# Mutating a minibinder against a putative sugar isomerase

The target is a putative sugar isomerase from Enterobacterales, or possibly one domain of it.

Target sequence: MKTGASSVRFYPRYEGNLRDVLSIIANDIAYVRETYQDSGLTFTIEQHEDLKSHELVSLVKESEMESLSLLFDFANMINANEHPIDALKTMAPHITQVHIKDALIVKEEGGLGHKACISGQGDMPFKALLTHLICLGDDEPQVTAYGLEEEVDYYAPAFRFEDEDDNPWIPYRQMSETPLPENHLLDARLRKEKEDAINQINHVRNVLQQIKQEATIF

Starting binder sequence: MSRERLADRVDELFTGRRTHLIAENRRDYSAEALGDDPLEVRIYPVEVEHEGRPLRFEVVVERER

The two are predicted to dock like this:
Amino acid sequence: MKTGASSVRFYPRYEGNLRDVLSIIANDIAYVRETYQDSGLTFTIEQHEDLKSHELVSLVKESEMESLSLLFDFANMINANEHPIDALKTMAPHITQVHIKDALIVKEEGGLGHKACISGQGDMPFKALLTHLICLGDDEPQVTAYGLEEEVDYYAPAFRFEDEDDNPWIPYRQMSETPLPENHLLDARLRKEKEDAINQINHVRNVLQQIKQEATIF
Amino acid sequence: MSRERLADRVDELFTGRRTHLIAENRRDYSAEALGDDPLEVRIYPVEVEHEGRPLRFEVVVERER
């Protein structure tokens, strides 16, 4: 294990009224802090569909755990009924890791879901997101790792709604994704996954080149 | 942020040192990352029990070249 480079991601998932869910997560974070604060590990909470960006920020700030930060996913705020750029700006002081993916926004009764899609064919504002994330930090970049995540047939429903009260019920959600196929189809699934990942790499390279060109022309 | 600093940070991403692939099964995708020298990462699921509940972690391990 590389010294000082190790990180641990977790994403608590609980059903219940929001205040109860946040209390359970805060208790989990306190346990992690007390048990692992001297381990040399860093920790992130992934923004994972059911909590809003300001709720995640509050969890991190109130934790008093210096090694805890946030992992920003390009699409998971959609299910919490947030705009990607707004969520990014809210989480910005605490983001140290990023998952890059595209998604199609799915309108639902009073909320939004998302579906996986080939990068470049969805609704996520890659150029704006990458520009903001790359700019985080002062002398050194604040974001230390970008994970390129390609999902096949993933669907996540709305968790948060326009008309919710201040203590909404957070449902347990069943994620919908294609199960692993039987052996005779497994090779085709792995090839598609690789092809989609290569497409994502090329799309991200193209966006990064555009960002660099705009910076150097002016 | 200055335009020169932004361009430099973009160049760092092209080296691949700050990027990795996240794929089902965590196989041979590291060679296909953004840059010429991609970060090799392995992800290990870990559970610990706390107050009768499983806490699920993903431990991210970076390998040195």

Every structure and binding change described here is a computed prediction, with nothing measured at the bench.

1. The first mutation is T19→S, in the binder loop leading into strand 1, where threonine only grazes target Y146 and L148. The mutant ranks better and becomes the running best. Serine hydrogen-bonds to the backbone of target V143 and rests against T144. Binder R18 gives up its backbone bond to target Y146 and forms a salt bridge with E140, while binder H20 pairs with target T144. Removing a methyl group probably lets this stretch settle differently along the target strand.

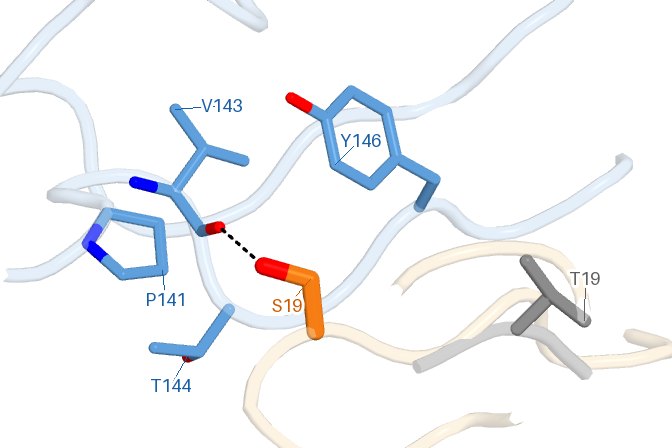
T19→S near target P141, V143, T144 and Y146, with the old side chain gray, the new one orange and target residues blue. Throughout, dashed lines are the polar contacts of just the one model drawn; the discussion ignores those that don't recur across predictions.

2. L21→A shortens a strand 1 leucine that lies against target L208. Predicted binding is weaker, so leucine stays. Alanine just brushes target L148, and the new V143 and E140 links made by binder S19 and R18 disappear. The larger hydrophobic side chain probably helps anchor the strand.

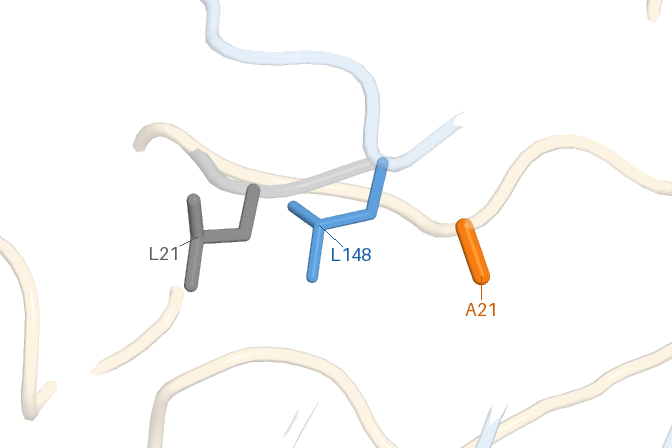
L21→A beside target L148.

3. This mutant combines F14→Y in helix 1 with V59→T in strand 4. The phenylalanine rests on target R205 and L208, and the valine lightly touches target S7 and V8. It scores below the running best and is dropped. Tyrosine keeps L208 and hydrogen-bonds to the R205 backbone, while threonine remains marginal. Each mutation adds a hydroxyl that may be costly to bury, but their effects cannot be separated.

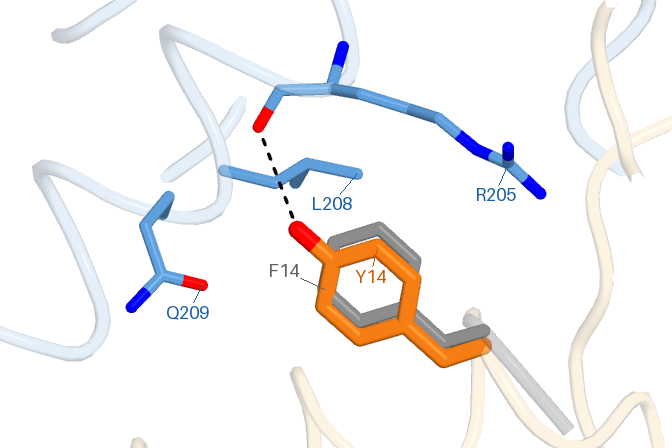
F14→Y with target R205, L208 and Q209.

4. R9→W replaces a helix 1 arginine that hydrogen-bonds to the backbone of target I134, L136 and D138 and lies against I134 and P141. The ranking is about the same, and arginine is retained. Tryptophan loses those bonds but spreads over target I134, G137, E140 and P141. Its broad ring may make up in packing what is lost in polar contacts.

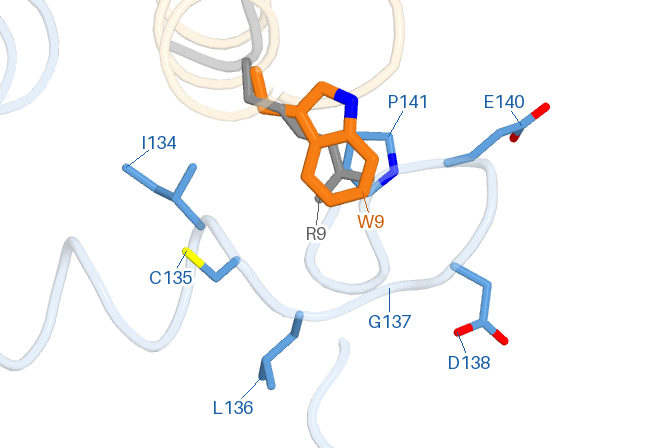
R9→W against target I134 through D138, E140 and P141.

5. I22→L alters a strand 1 residue that touches target A145 and pairs through its backbone with Y146 and L148. Predicted binding is essentially unchanged, and the running best stands. Leucine makes the same contacts, as might be expected where the hydrogen bonds come from the main chain.

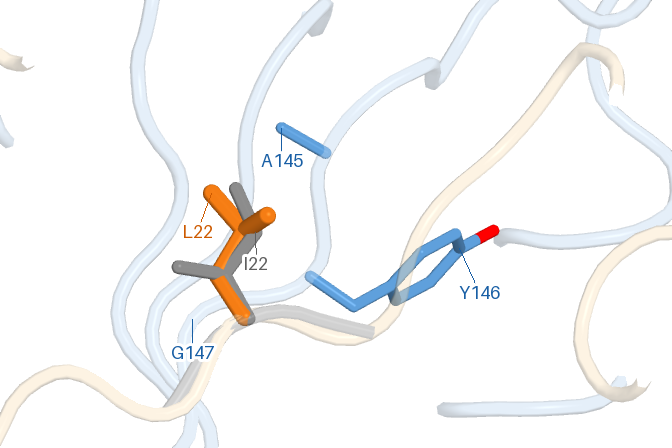
I22→L alongside target A145, Y146 and G147.

6. I22→A trims the same isoleucine off target A145, and R27→D reverses the charge of a binder loop residue that forms a salt bridge with target E193. The mutant is superior by the score, so both mutations carry forward. Alanine preserves the backbone pairing, binder H20 takes up contact with target A145, and binder L21 reaches target L148. Aspartate, however, sits near the like charge of E193. The contacts do not clearly explain the gain, and neither mutation can be credited alone.

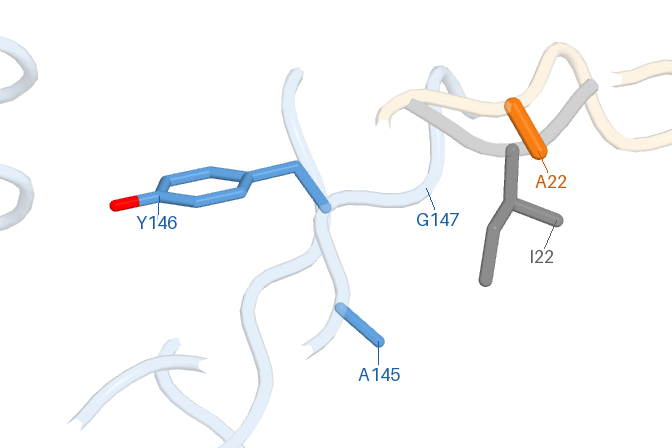
I22→A next to target A145, Y146 and G147.

7. R18→Q changes the binder loop arginine that lies on target E140 and P141 and forms a salt bridge with E140. With it comes A22→I, where alanine pairs with target Y146 and L148. The mutant ranks far worse and is discarded. Glutamine bonds to the backbone of target Y146, isoleucine moves onto target H99 and G147 through E149, and binder S19 and H20 lose their hold on target V143 and T144. This resembles the starting arrangement, suggesting that the strand slips back without the salt bridge.

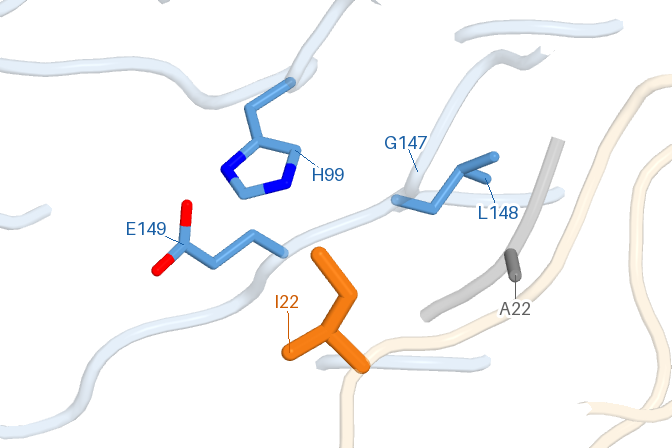
A22→I among target H99, G147, L148 and E149.

8. A22→I is now paired with R56→H in strand 4. The alanine makes only its two backbone pairings, and the arginine skims target R9, F10 and Y11. Predicted binding is much stronger, making this the running best. Isoleucine keeps both pairings, and histidine adds one with target Y11. Binder L55 regains target F10, and binder L21 regains target L208. Histidine may let strand 4 lie closer, with less positive charge near target R9, though it is not tested alone. Since A22→I appears here too, the previous loss more likely involves R18→Q.

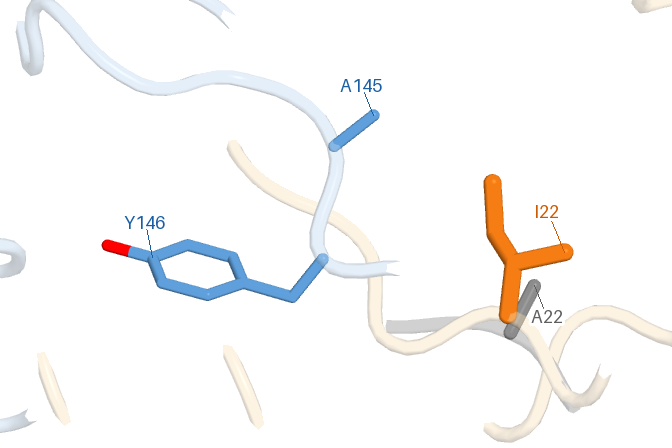
A22→I by target A145 and Y146.

9. E24→Q neutralizes a strand 1 glutamate that forms a salt bridge with target R9, hydrogen-bonds to H99, touches G147 and pairs with L148. H56→Y replaces the histidine paired with target Y11. This mutant is inferior by the score and is not kept. Both backbone pairings survive, and glutamine still hydrogen-bonds to target R9 and H99. The missing salt bridge is a plausible cause, although the bulkier tyrosine could contribute.

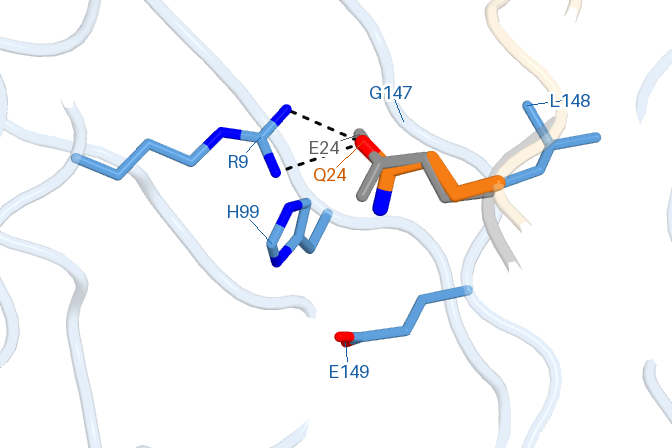
E24→Q with target R9, H99, G147, L148 and E149.

10. R9→F and L21→W introduce two aromatic rings. Binder R9 bonds to the backbone of target I134, L136, D138 and E140, while binder L21 nestles against target Y146, L148 and L208. The pair scores far below the running best and is set aside. Phenylalanine holds only target I134, tryptophan adds V204, and binder R18 loses its salt bridge to target E140. Phenylalanine may cover too little to compensate as tryptophan did at position 9, or the new ring at 21 may crowd the strand.

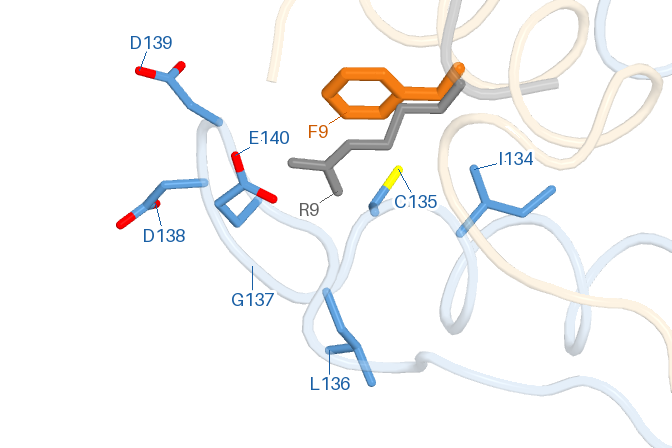
R9→F facing target residues I134 through E140.

11. L34→N puts a polar amide in place of a binder loop leucine resting on target I201. Predicted binding is much weaker, and leucine remains. Asparagine makes only glancing contact with target R205, and binder L21 and E24 both lose contacts with target L148. The leucine probably covers a hydrophobic patch and steadies the neighboring strand.

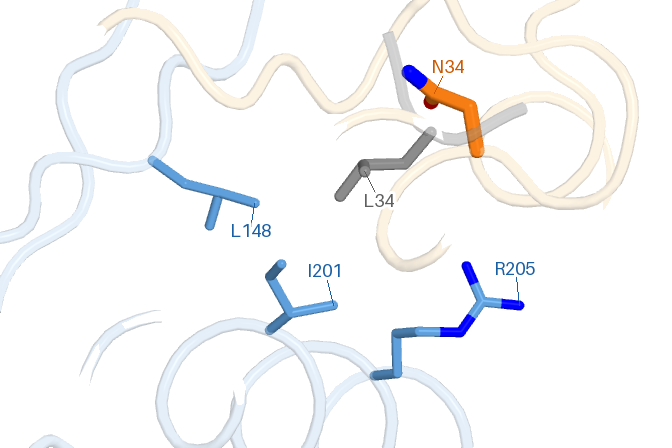
L34→N near target L148, I201 and R205.

12. R26→L removes a binder loop arginine that forms a salt bridge with target E149 but lies near the like charge of target R9. F57→L shrinks a strand 4 ring seated on target V8, F10 and V32. The result ranks far worse, so neither is adopted. L26 has no persistent target contact, L57 no longer reaches V32, and binder R18 lets go of target E140. Lost charge pairing, poorer hydrophobic filling or both could be responsible.

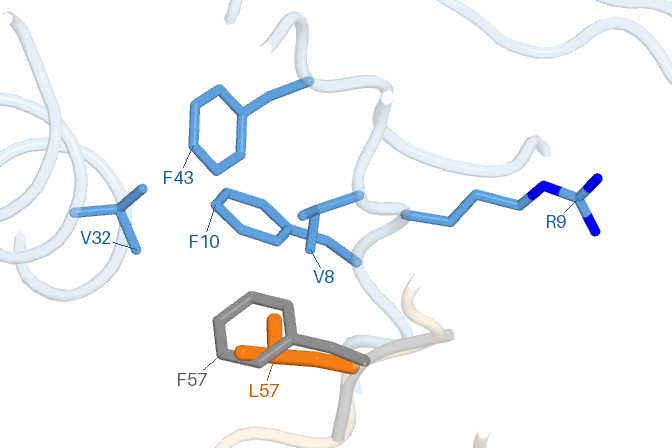
F57→L with target V8, R9, F10, V32 and F43.

13. D11→L replaces the helix 1 aspartate that forms a salt bridge with target K212. E24→D shortens the glutamate engaging target R9, H99, G147 and L148. By the score the mutant is far inferior, and the running best holds. Leucine finds no lasting partner, and aspartate retains only a faint touch on L148. Charge alone seems insufficient at position 24 without the reach of glutamate, though the lost K212 bridge may also matter.

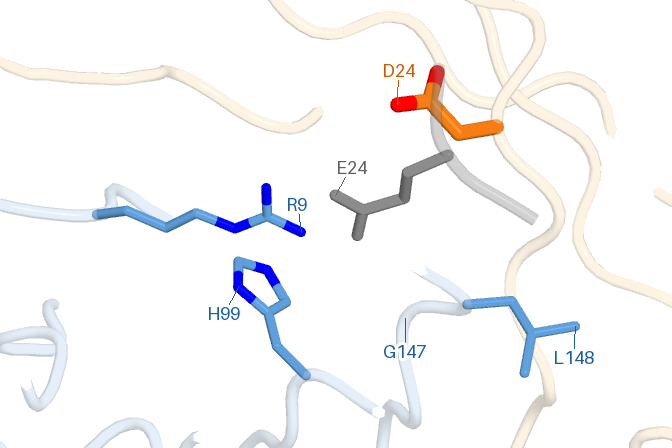
E24→D near target R9, H99, G147 and L148.

14. R5→L and R53→F make two binder arginines hydrophobic. R5, in helix 1, bonds to the backbone of target D138 and forms a salt bridge with D139. R53, in strand 4, lies on target I24 and forms a salt bridge with D28. Predicted binding is far weaker, and both arginines stay. Leucine only skims D138, and phenylalanine makes no consistent contact. These acidic sites probably prefer positive partners, but each mutation's share is unknown.

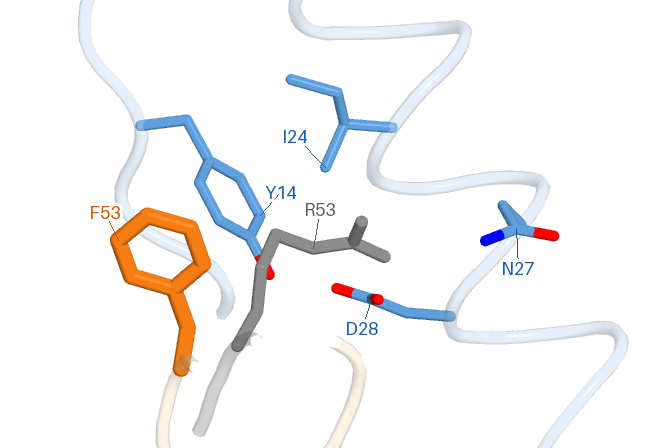
R53→F near target Y14, I24, N27 and D28.

15. M1→I changes the binder's first residue, which rests on target C135, and R63→A truncates a strand 4 arginine that grazes target T3. The mutant scores far below the running best and is dropped. Isoleucine still touches C135, while alanine loses contact. Farther away, binder L13 leaves target I134 and binder L21 leaves target L148. The small local changes do not explain so large a loss.

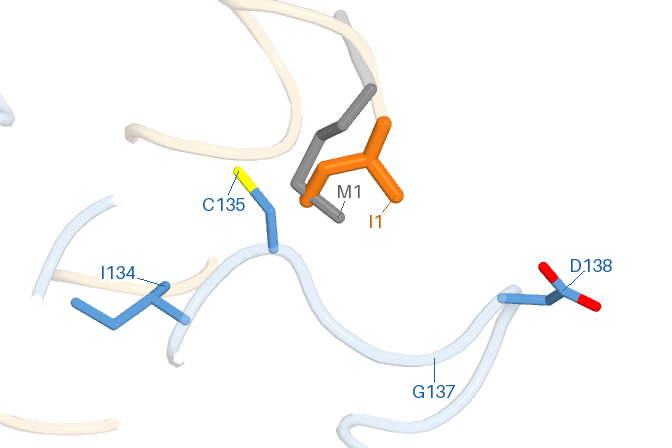
M1→I beside target I134, C135, G137 and D138.

The best design overall is mutant 8, which ranks far better than the start and has a confidently predicted interface. It carries T19→S, R27→D and R56→H, with position 22 back to isoleucine.

Final binder sequence: MSRERLADRVDELFTGRRSHLIAENRDDYSAEALGDDPLEVRIYPVEVEHEGRPLHFEVVVERER

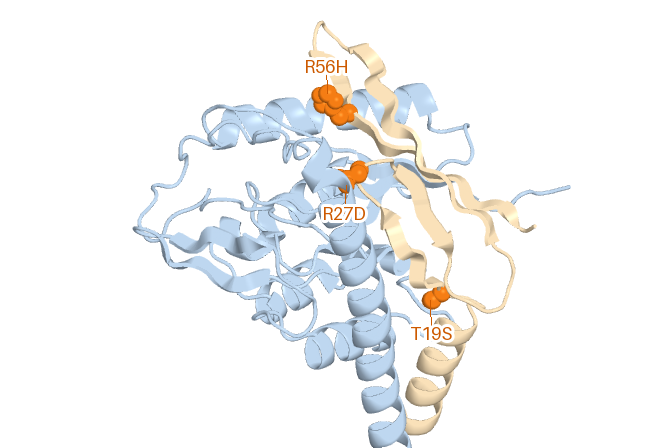
The whole final complex, with the target pale blue, the binder pale orange and side chains that differ from the start as orange spheres.

The predictions favor a binder that pairs backbones along two target stretches: binder 20, 22 and 24 with target T144 to L148, and binder 56, 58 and 60 with target S7 to Y11. Serine is preferred to threonine at binder 19, position 22 tolerates several aliphatic side chains, and histidine at 56 belongs to the best combination.

They also favor hydrophobic anchors. Leucines at binder 21 and 34 have the most direct support, covering target Y146, L148, L208 and I201. Binder L6, V10, L13 and F14 lie on the target helices, and binder F57 sits among target V8, F10 and V32.

Around these, the favored design matches charges: arginines at binder 5, 18, 26 and 53 meet target D139, E140, E149 and D28, while binder D11 and E24 meet target K212 and R9. That evidence comes from double mutants, and the gain accompanying R27→D shows that not every salt bridge is needed. Binder 9 accepts arginine or tryptophan. The predictions argue against shrinking the hydrophobic anchors or making them polar, shortening E24, or stripping the charges that face target E140 and the other partners listed here.